Editing a nanobody against a fibronectin type-III domain

A tyrosine sits on a strand of the target, offering a binder both an aromatic ring to lean against and a backbone to hydrogen-bond with. The target is a fibronectin type-III domain-containing protein from Caldanaerobacter subterraneus subsp. tengcongensis, and the binder is a 126-residue nanobody. Every structure and every verdict on binding here is computed, not measured.

Target: MTVPDEPVGFWVESIPGNDHTLLLTWSETKGAKYYEIYLVSDSTYKFIASTDKLEYYVTNLSPNTKYTFALIAVNELGPSNFVTASSTTDRGGHHHHHH

Starting nanobody: QVQLQESGGGLVMTGGSLRLSCAVSGRADFIKVYAWFRQAPGKEREFVSGMNSDDGTTYSADSVKDRFTISRDKTKNTVYLQMNSLKPEDTAVYYCAASYLLGSNSIYEPDLYSYWGQGTQVTVSS

Backbone model:
């Protein structure tokens, strides 16, 4: 028994019309019981969430801003190596209050 | 999955000492950082002391420097906080925390940590 394989298919997508959210998706990872998601900034990490699903919405982000995330798969023995992916939130100023 | 359970809290007089334990269950070989945080009523959770588990380097908040010491017994899979010269302002719930990741300057931030214990109360009386 070993730690999980390194995750594959890790992708971060912007959401048109939503300038404060990014969608993270990945493939099912051999050996994984769950996944941990971190925000990466200048060699620092901020834990975002744990999930047993293959997707996660990260909210409360700034518009038109590039974000990098790290993903690890985890089981009883410990974590995989992490992988990273990046995307940029949609541009701000999307308002529907014109007269 | 890593689970953390604190113990050793209680009532102690000013100037006294107390040793907290954090039992780490599961296979913890890959944990990069352990830390103690505390939270007093009506206040935000604050960093107390932390340890890089690879090289043993320790870090402490200025308010507890030279009074509190974090340590680890690898054979018992237990993290300790030795608290000496206790003061009433040290009264709080103390939490053990851990993460598989450690980057520059992140050890002080509660947001780094993905594993937390339930906490143990420490009360320092005059």
């Amino acid at each position: 028994m070993t730690v999980p394989d390194e995750p594959v298919g890790f992708w971060v997508e912007s959401i048109p019309g939503n300038d404060h959210t990014l969608l993270l998706t990945w493939s099912e990872t051999k050996g994984a019981k769950y996944y941990e998601i971190y925000l990466v900034s200048d060699s620092t990490y901020k834990f975002i969430a744990s999930t047993d699903k293959l997707e996660y919405y990260v909210t409360n982000l700034s518009p038109n801003t590039k974000y990098t995330f790290a993903l690890i798969a985890v089981n009883e023995l410990g974590p995989s190596n992490f992988v990273t992916a990046s995307s940029t939130t949609d541009r701000g100023g999307h308002h529907h209050h014109h007269h | 999955q890593v689970q953390l359970q604190e113990s050793g809290g209680g009532l102690v007089m000013t100037g006294g000492s107390l040793r907290l334990s954090c039992a780490v269950s599961g296979r913890a070989d890959f944990i990069k950082v352990y830390a103690w945080f505390r939270q007093a009523p009506g206040k935000e959770r604050e960093f107390v002391s932390g340890m890089n588990s690879d090289d043993g380097t320790t870090y402490s908040a200025d308010s507890v420097k030279d009074r509190f010491t974090i340590s680890r017994d690898k054979t018992k899979n237990t993290v300790y906080l030795q608290m000496n010269s206790l003061k009433p302002e040290d009264t709080a719930v103390y939490y053990c925390a851990a993460s598989y990741l450690l980057g520059s300057n992140s050890i002080y931030e509660p947001d780094l940590y993905s594993y937390w214990g339930q906490g143990t109360q420490v009360t320092v009386s005059s």

Numbering runs sequentially along each chain and follows no antibody scheme. The tyrosine is target Y45, and the nanobody's CDR3 lies across it and the neighboring strands, while CDR1 meets the target's loops at V3 and L77 to P79. Each round edits the nanobody and compares the result with the incumbent, the best design so far.

Round 1 makes L102R+S114T+Y115W in CDR3. L102 grazes target Y45, S114 hydrogen-bonds to target E36 and Y38 while resting on F47, and Y115 hydrogen-bonds to target Y34 and E36. Following these edits, the target is predicted to be bound less well than by the incumbent. The variant cannot be placed reliably. All three side chains grow, so crowding is plausible, but no single edit can be blamed.

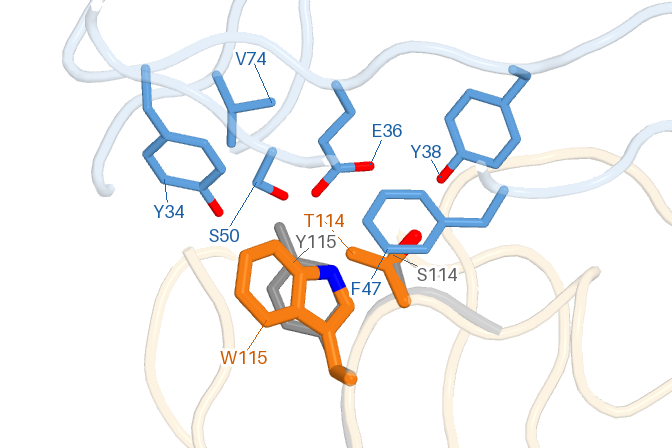
S114T and Y115W near target Y34, E36, Y38 and F47, overlaid on the incumbent's pose, with old side chains gray, new ones orange and target residues blue. Here and below, any dashes link polar atoms that lie close in one sampled model; the text goes by what most predictions agree on, which may be fewer bonds.

Round 2 makes G103P+L112S+Y115F. G103 brushes target S43 to Y45, L112 lies against target Y45, and Y115 bonds to target Y34 and E36. The predicted result is a large setback, with no dependable binding geometry. Proline restricts the backbone, serine gives up nonpolar surface and phenylalanine lacks the hydroxyl, and any of these could be responsible.

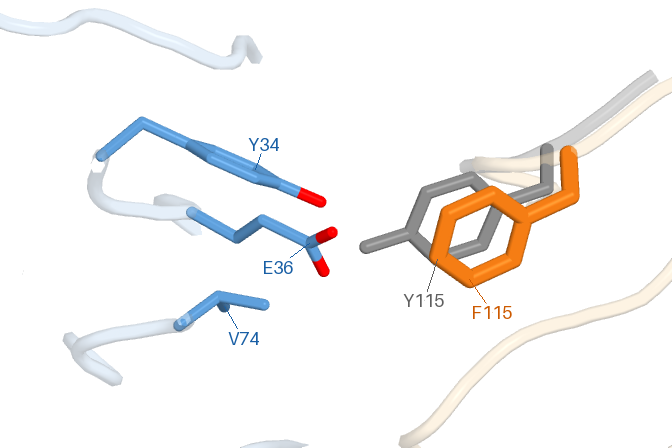
Y115F beside target Y34, E36 and V74.

Round 3 makes Y100E+S114N+Y115K, replacing the ring that covers target I72, V74 and P79 along with both hydrogen-bond partners of target E36. This variant is expected to bind far less tightly than the incumbent, and its position on the target is uncertain. A carboxylate on a nonpolar patch is one likely cost among several.

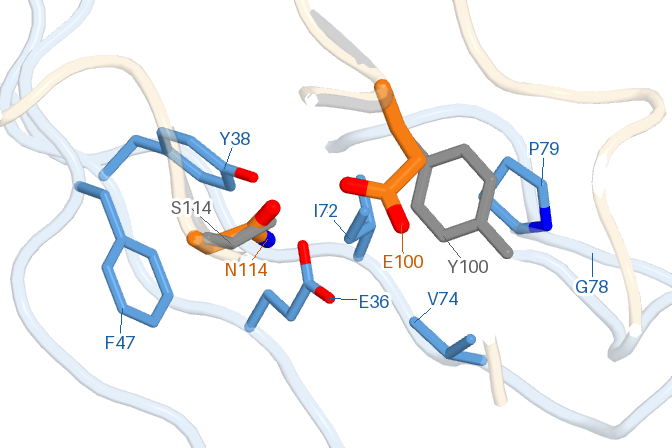
S114N and Y100E overlaid on the incumbent's pose, near target E36, Y38, F47, I72, V74 and P79.

Round 4 makes L112F alone, changing a leucine that lies against target Y45. Following this edit, the target is predicted to be bound better, and the variant becomes the incumbent. F112 keeps the contact with target Y45. Elsewhere, binder S106 gains a hydrogen bond to that tyrosine's backbone, and binder S114 loses its bond to target E36. The broad, flat ring probably fits the tyrosine better and may settle the surrounding loop.

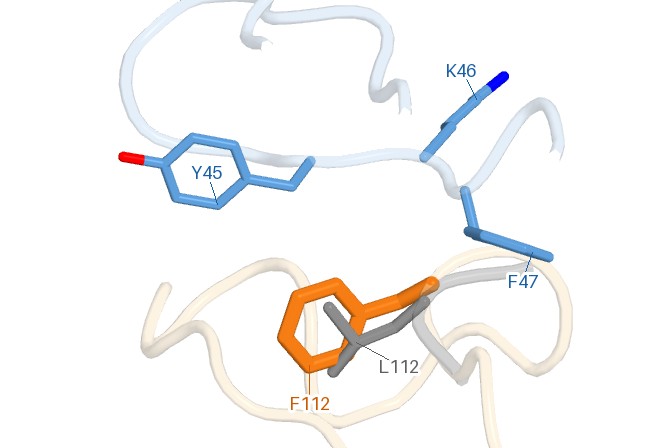
L112F beside target Y45, K46 and F47.

Round 5 makes L102D+D111H+Y113S. L102 and Y113 only skim target Y45 and F47, respectively, whereas D111 forms a salt bridge with target K46 and a backbone-to-backbone hydrogen bond with F47. The computed outcome is a large setback, and the complex is left ill defined. Losing the charge pair is a reasonable suspect, though this round cannot separate it from the other edits.

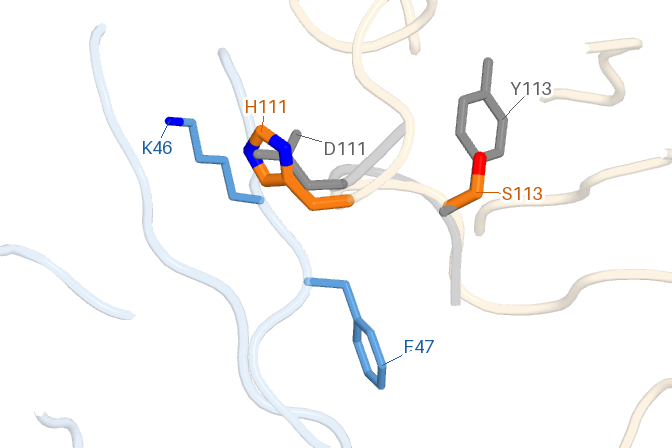
D111H and Y113S overlaid on the incumbent's pose, beside target K46 and F47.

Round 6 makes L102T+G103Y+S106A. The first two positions lightly touch target Y45, G103 also brushes target S43, and S106 bonds to the backbone of target Y45. The variant is predicted to bind far less tightly, and no trustworthy arrangement emerges. Alanine has no hydroxyl to offer, and a tyrosine may not fit where glycine was.

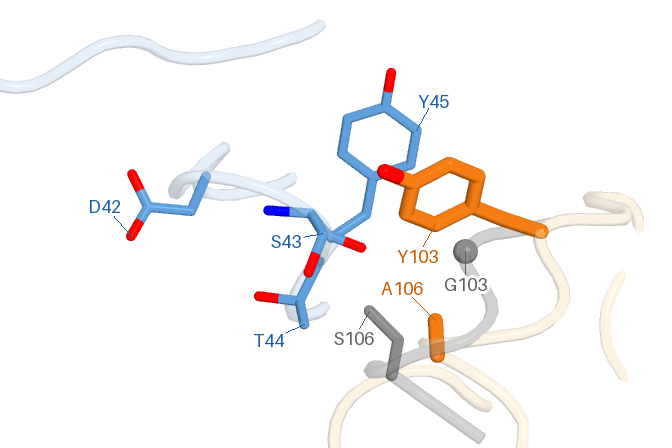
G103Y and S106A along target D42, S43, T44 and Y45.

Round 7 makes R27T+Y100H+Y113L. R27 in CDR1 leans on target L77, Y100 covers target I72, V74 and P79, and Y113 grazes target F47. Following these edits, the target is expected to be bound far less well, and the nanobody cannot be positioned with confidence. Each replacement is smaller, so lost coverage of nonpolar surface may be the common cost.

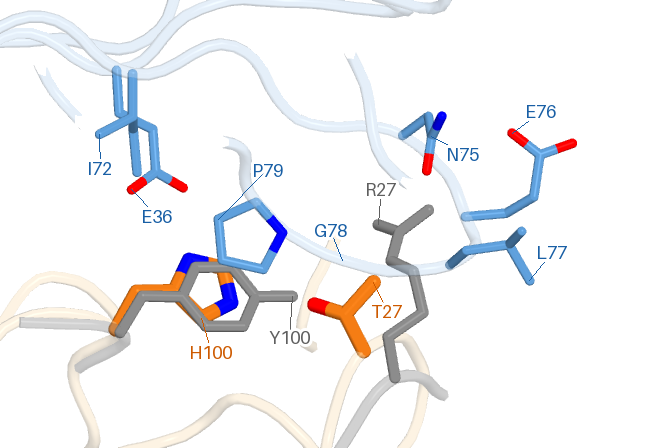
Y100H and R27T near target I72, E76, L77, G78 and P79.

Round 8 makes F30Y+L102A+N105D. F30 in CDR1 rests against target V3, L77 and P79, while L102 and N105 make only glancing contact with target Y45 and T44, respectively. The prediction is an improvement, and all three edits pass into the new incumbent. Y30 keeps the ring's contacts and also reaches target G78, A102 still grazes target Y45, and D105 hydrogen-bonds to target S43. Fuller coverage of the loop or the new bond could explain the gain, but the credit belongs to the set.

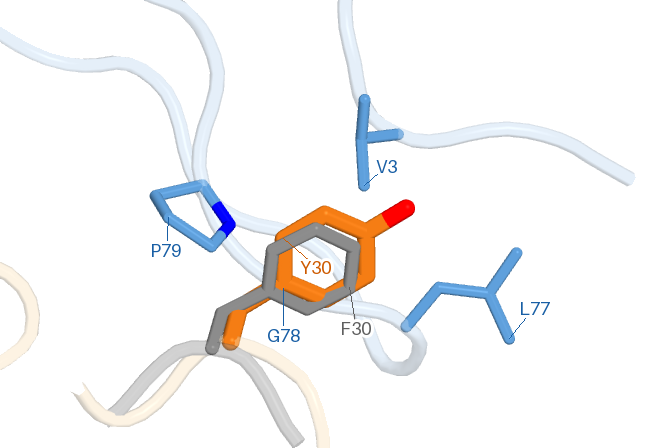
F30Y against target V3, L77, G78 and P79.

Round 9 makes S99D, at a CDR3 serine that just reaches target Y38. This variant is expected to bind far less tightly than the incumbent, and its placement is unreliable. So light a contact does not explain the loss, although a larger, charged side chain may be hard to accommodate here.

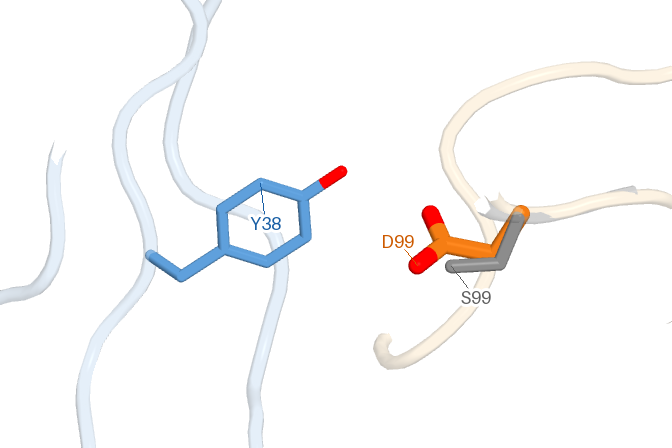
S99D overlaid on the incumbent's pose, near target Y38.

Round 10 makes F112N, replacing the ring that lies against target Y45. Following this edit, the target is predicted to be bound far less well, with no convincing model of the complex. A small polar amide is probably a poor substitute for the nonpolar surface that leucine and phenylalanine both supply.

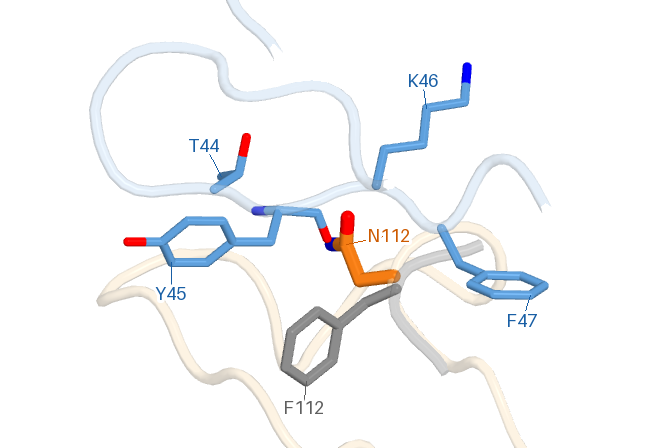
F112N near target T44, Y45, K46 and F47.

Round 11 makes S106V, at the serine bonded to the backbone of target Y45. In the prediction this is a large setback, and the binding geometry becomes uncertain. Valine cannot form that side-chain hydrogen bond and adds branched bulk. Together with the alanine in round 6, this suggests that the position wants a small polar group.

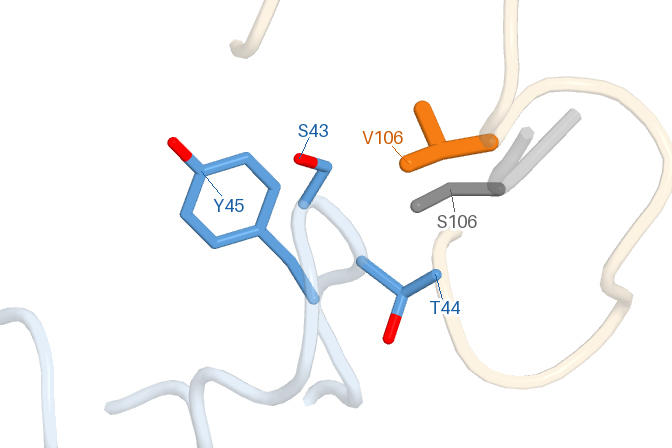
S106V beside target S43, T44 and Y45.

Round 12 makes D111H on its own, at the aspartate paired with target K46 and bonded through its backbone to target F47. The variant is predicted to bind far less tightly and finds no well-defined seat. This edit is thus sufficient for a loss like that of round 5, probably because histidine removes the negative charge and puts a ring in its place.

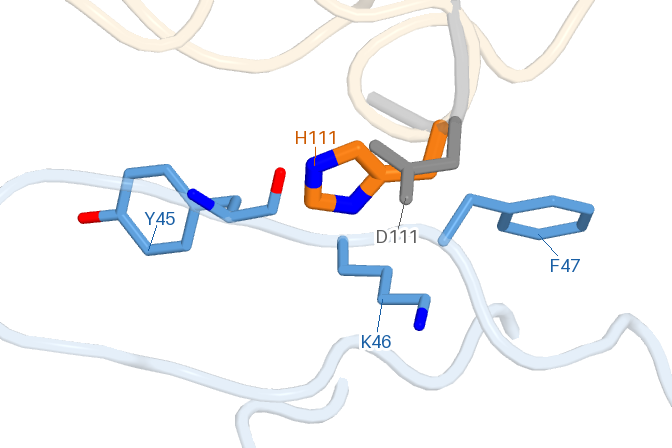
D111H overlaid on the incumbent's pose, beside target Y45, K46 and F47.

Round 13 makes L101Y, at a CDR3 leucine nestled against target Y38 and Y45. Following this edit, the target is expected to be bound far less well, and the modelled complex is unreliable. The space by these two tyrosines probably takes an aliphatic chain more easily than a long, rigid ring.

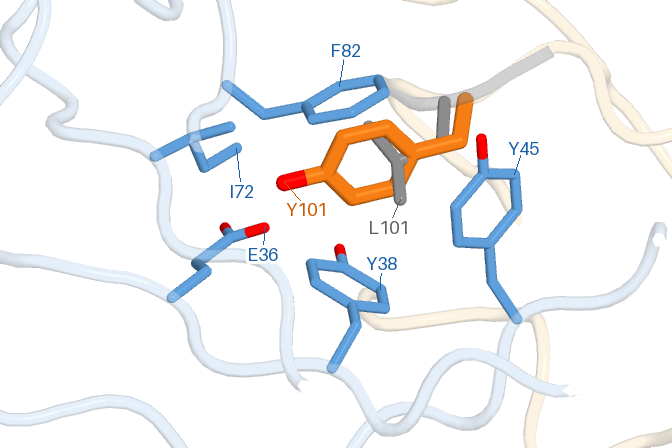
L101Y overlaid on the incumbent's pose, among target Y38, Y45, I72 and F82.

Round 14 makes S114A, at a serine that hydrogen-bonds to target Y38 and rests on target F47. The computed outcome is an improvement, and the variant takes over as incumbent. A114 gives up the bond but stays against target F47. A hydrogen bond does not always repay the cost of stripping water from a hydroxyl, and a plain methyl group may suit this aromatic neighborhood better.

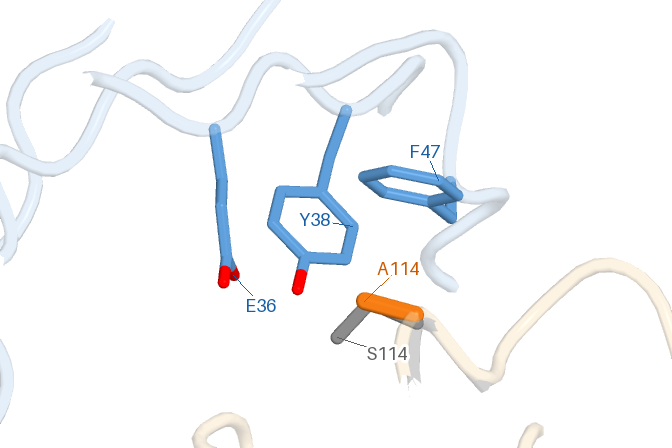
S114A beside target E36, Y38 and F47.

Round 15 makes V33A+T57S+S104V, in CDR1, CDR2 and CDR3 respectively, at positions with no lasting contact with the target. The variant is predicted to bind about as well as the incumbent, which stays in place. The new residues make no persistent contact either, which probably explains the tolerance.

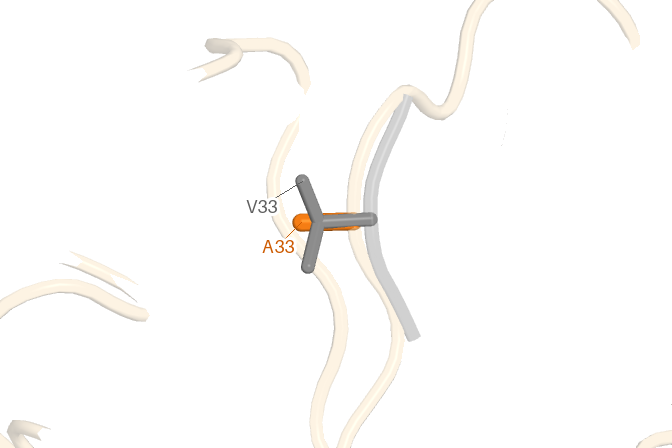
V33A, with no target residue near enough to be drawn.

Round 16 makes Y30F+Y113F+A114R. Y30 covers target V3 and L77 to P79, Y113 skims target F47, and A114 sits against that same ring. Following these edits, the target is predicted to be bound far less well, and the nanobody's position is in doubt. Earlier incumbents carried F30, so suspicion falls more on the long arginine at a site that favors alanine, though it is not tested alone.

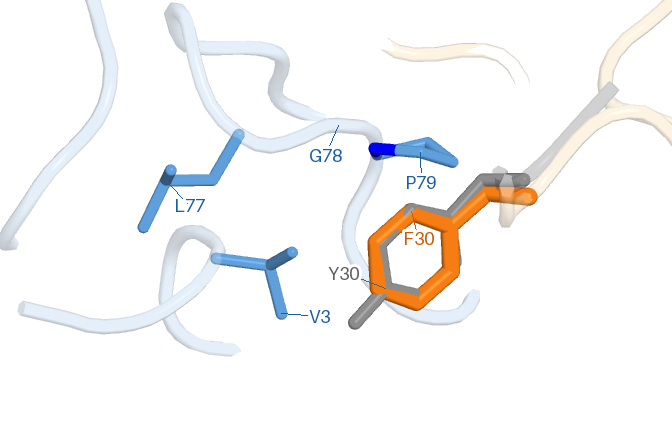
Y30F against target V3, L77, G78 and P79.

Round 17 makes L101M+A102V+D111A. L101 contacts target Y38 and Y45, A102 grazes target Y45, and D111 engages target K46 and F47. The predicted result is a setback. M101 keeps the leucine's contacts and adds target F82, while V102 still only brushes target Y45. A111 retains the backbone bond to target F47 and contact with target K46, but the salt bridge is gone. That loss is a likely cause and would fit the histidine result, though the other edits may contribute.

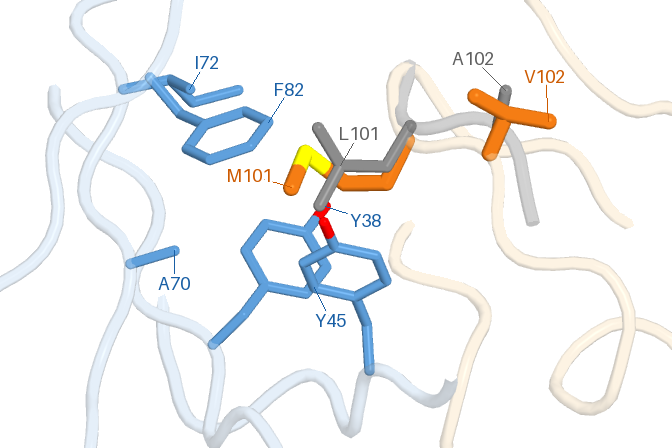
L101M and A102V near target Y38, Y45, I72 and F82.

Round 18 makes F112I, again changing the ring against target Y45. This variant is expected to bind far less tightly than the incumbent. I112 touches target Y45 and K46, but binder S106 loses its bond to the backbone of target Y45. Nonpolar character alone is evidently insufficient. Since that bond appears when phenylalanine replaces leucine and vanishes with isoleucine, the ring's shape probably helps hold the loop in position.

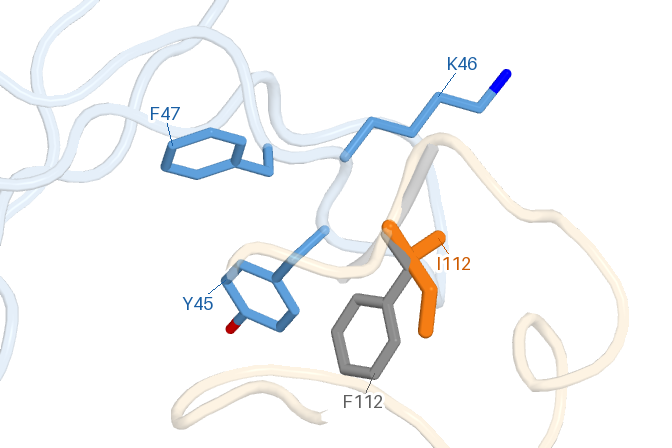
F112I beside target Y45, K46 and F47.

The best design overall is the incumbent from round 14, carrying F30Y+L102A+N105D+L112F+S114A. It is predicted to bind far better than the starting nanobody, and its modelled interface is a confident one.

Final nanobody: QVQLQESGGGLVMTGGSLRLSCAVSGRADYIKVYAWFRQAPGKEREFVSGMNSDDGTTYSADSVKDRFTISRDKTKNTVYLQMNSLKPEDTAVYYCAASYLAGSDSIYEPDFYAYWGQGTQVTVSS

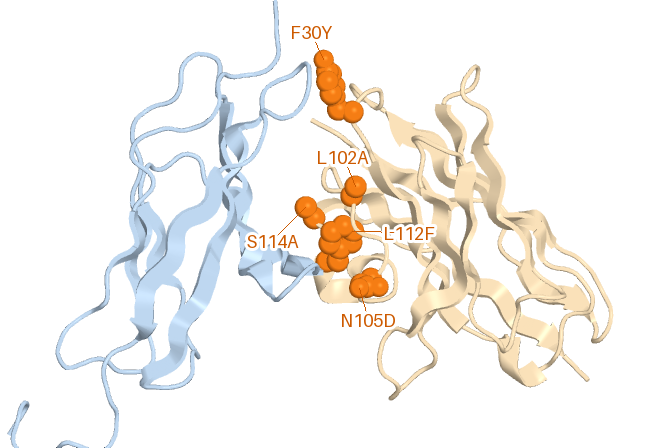
The final complex, with the target pale blue, the nanobody pale orange and the side chains that differ from the start as orange spheres.

The predictions favor a binder that engages target Y45 through both ring and backbone, with phenylalanine at binder position 112, leucine at 101 and serine at 106. Next to these, they favor aspartate at 111, which pairs with target K46 while its backbone bonds to target F47, and a small nonpolar alanine at 114 against that same phenylalanine. Binder Y30 and Y100 spread their rings over the nonpolar surface around target P79, R27 leans on target L77, and Y115 hydrogen-bonds to target Y34 and E36. The evidence for those four is less direct, because they change only alongside other edits.

The predictions disfavor asparagine or isoleucine at binder position 112, valine at 106, histidine at 111, tyrosine at 101 and aspartate at 99. Side chains larger than serine at 114, and loss of the charge at 111, also call for caution. Positions 33, 57 and 104, which have no lasting contact with the target, appear to leave room for modest change.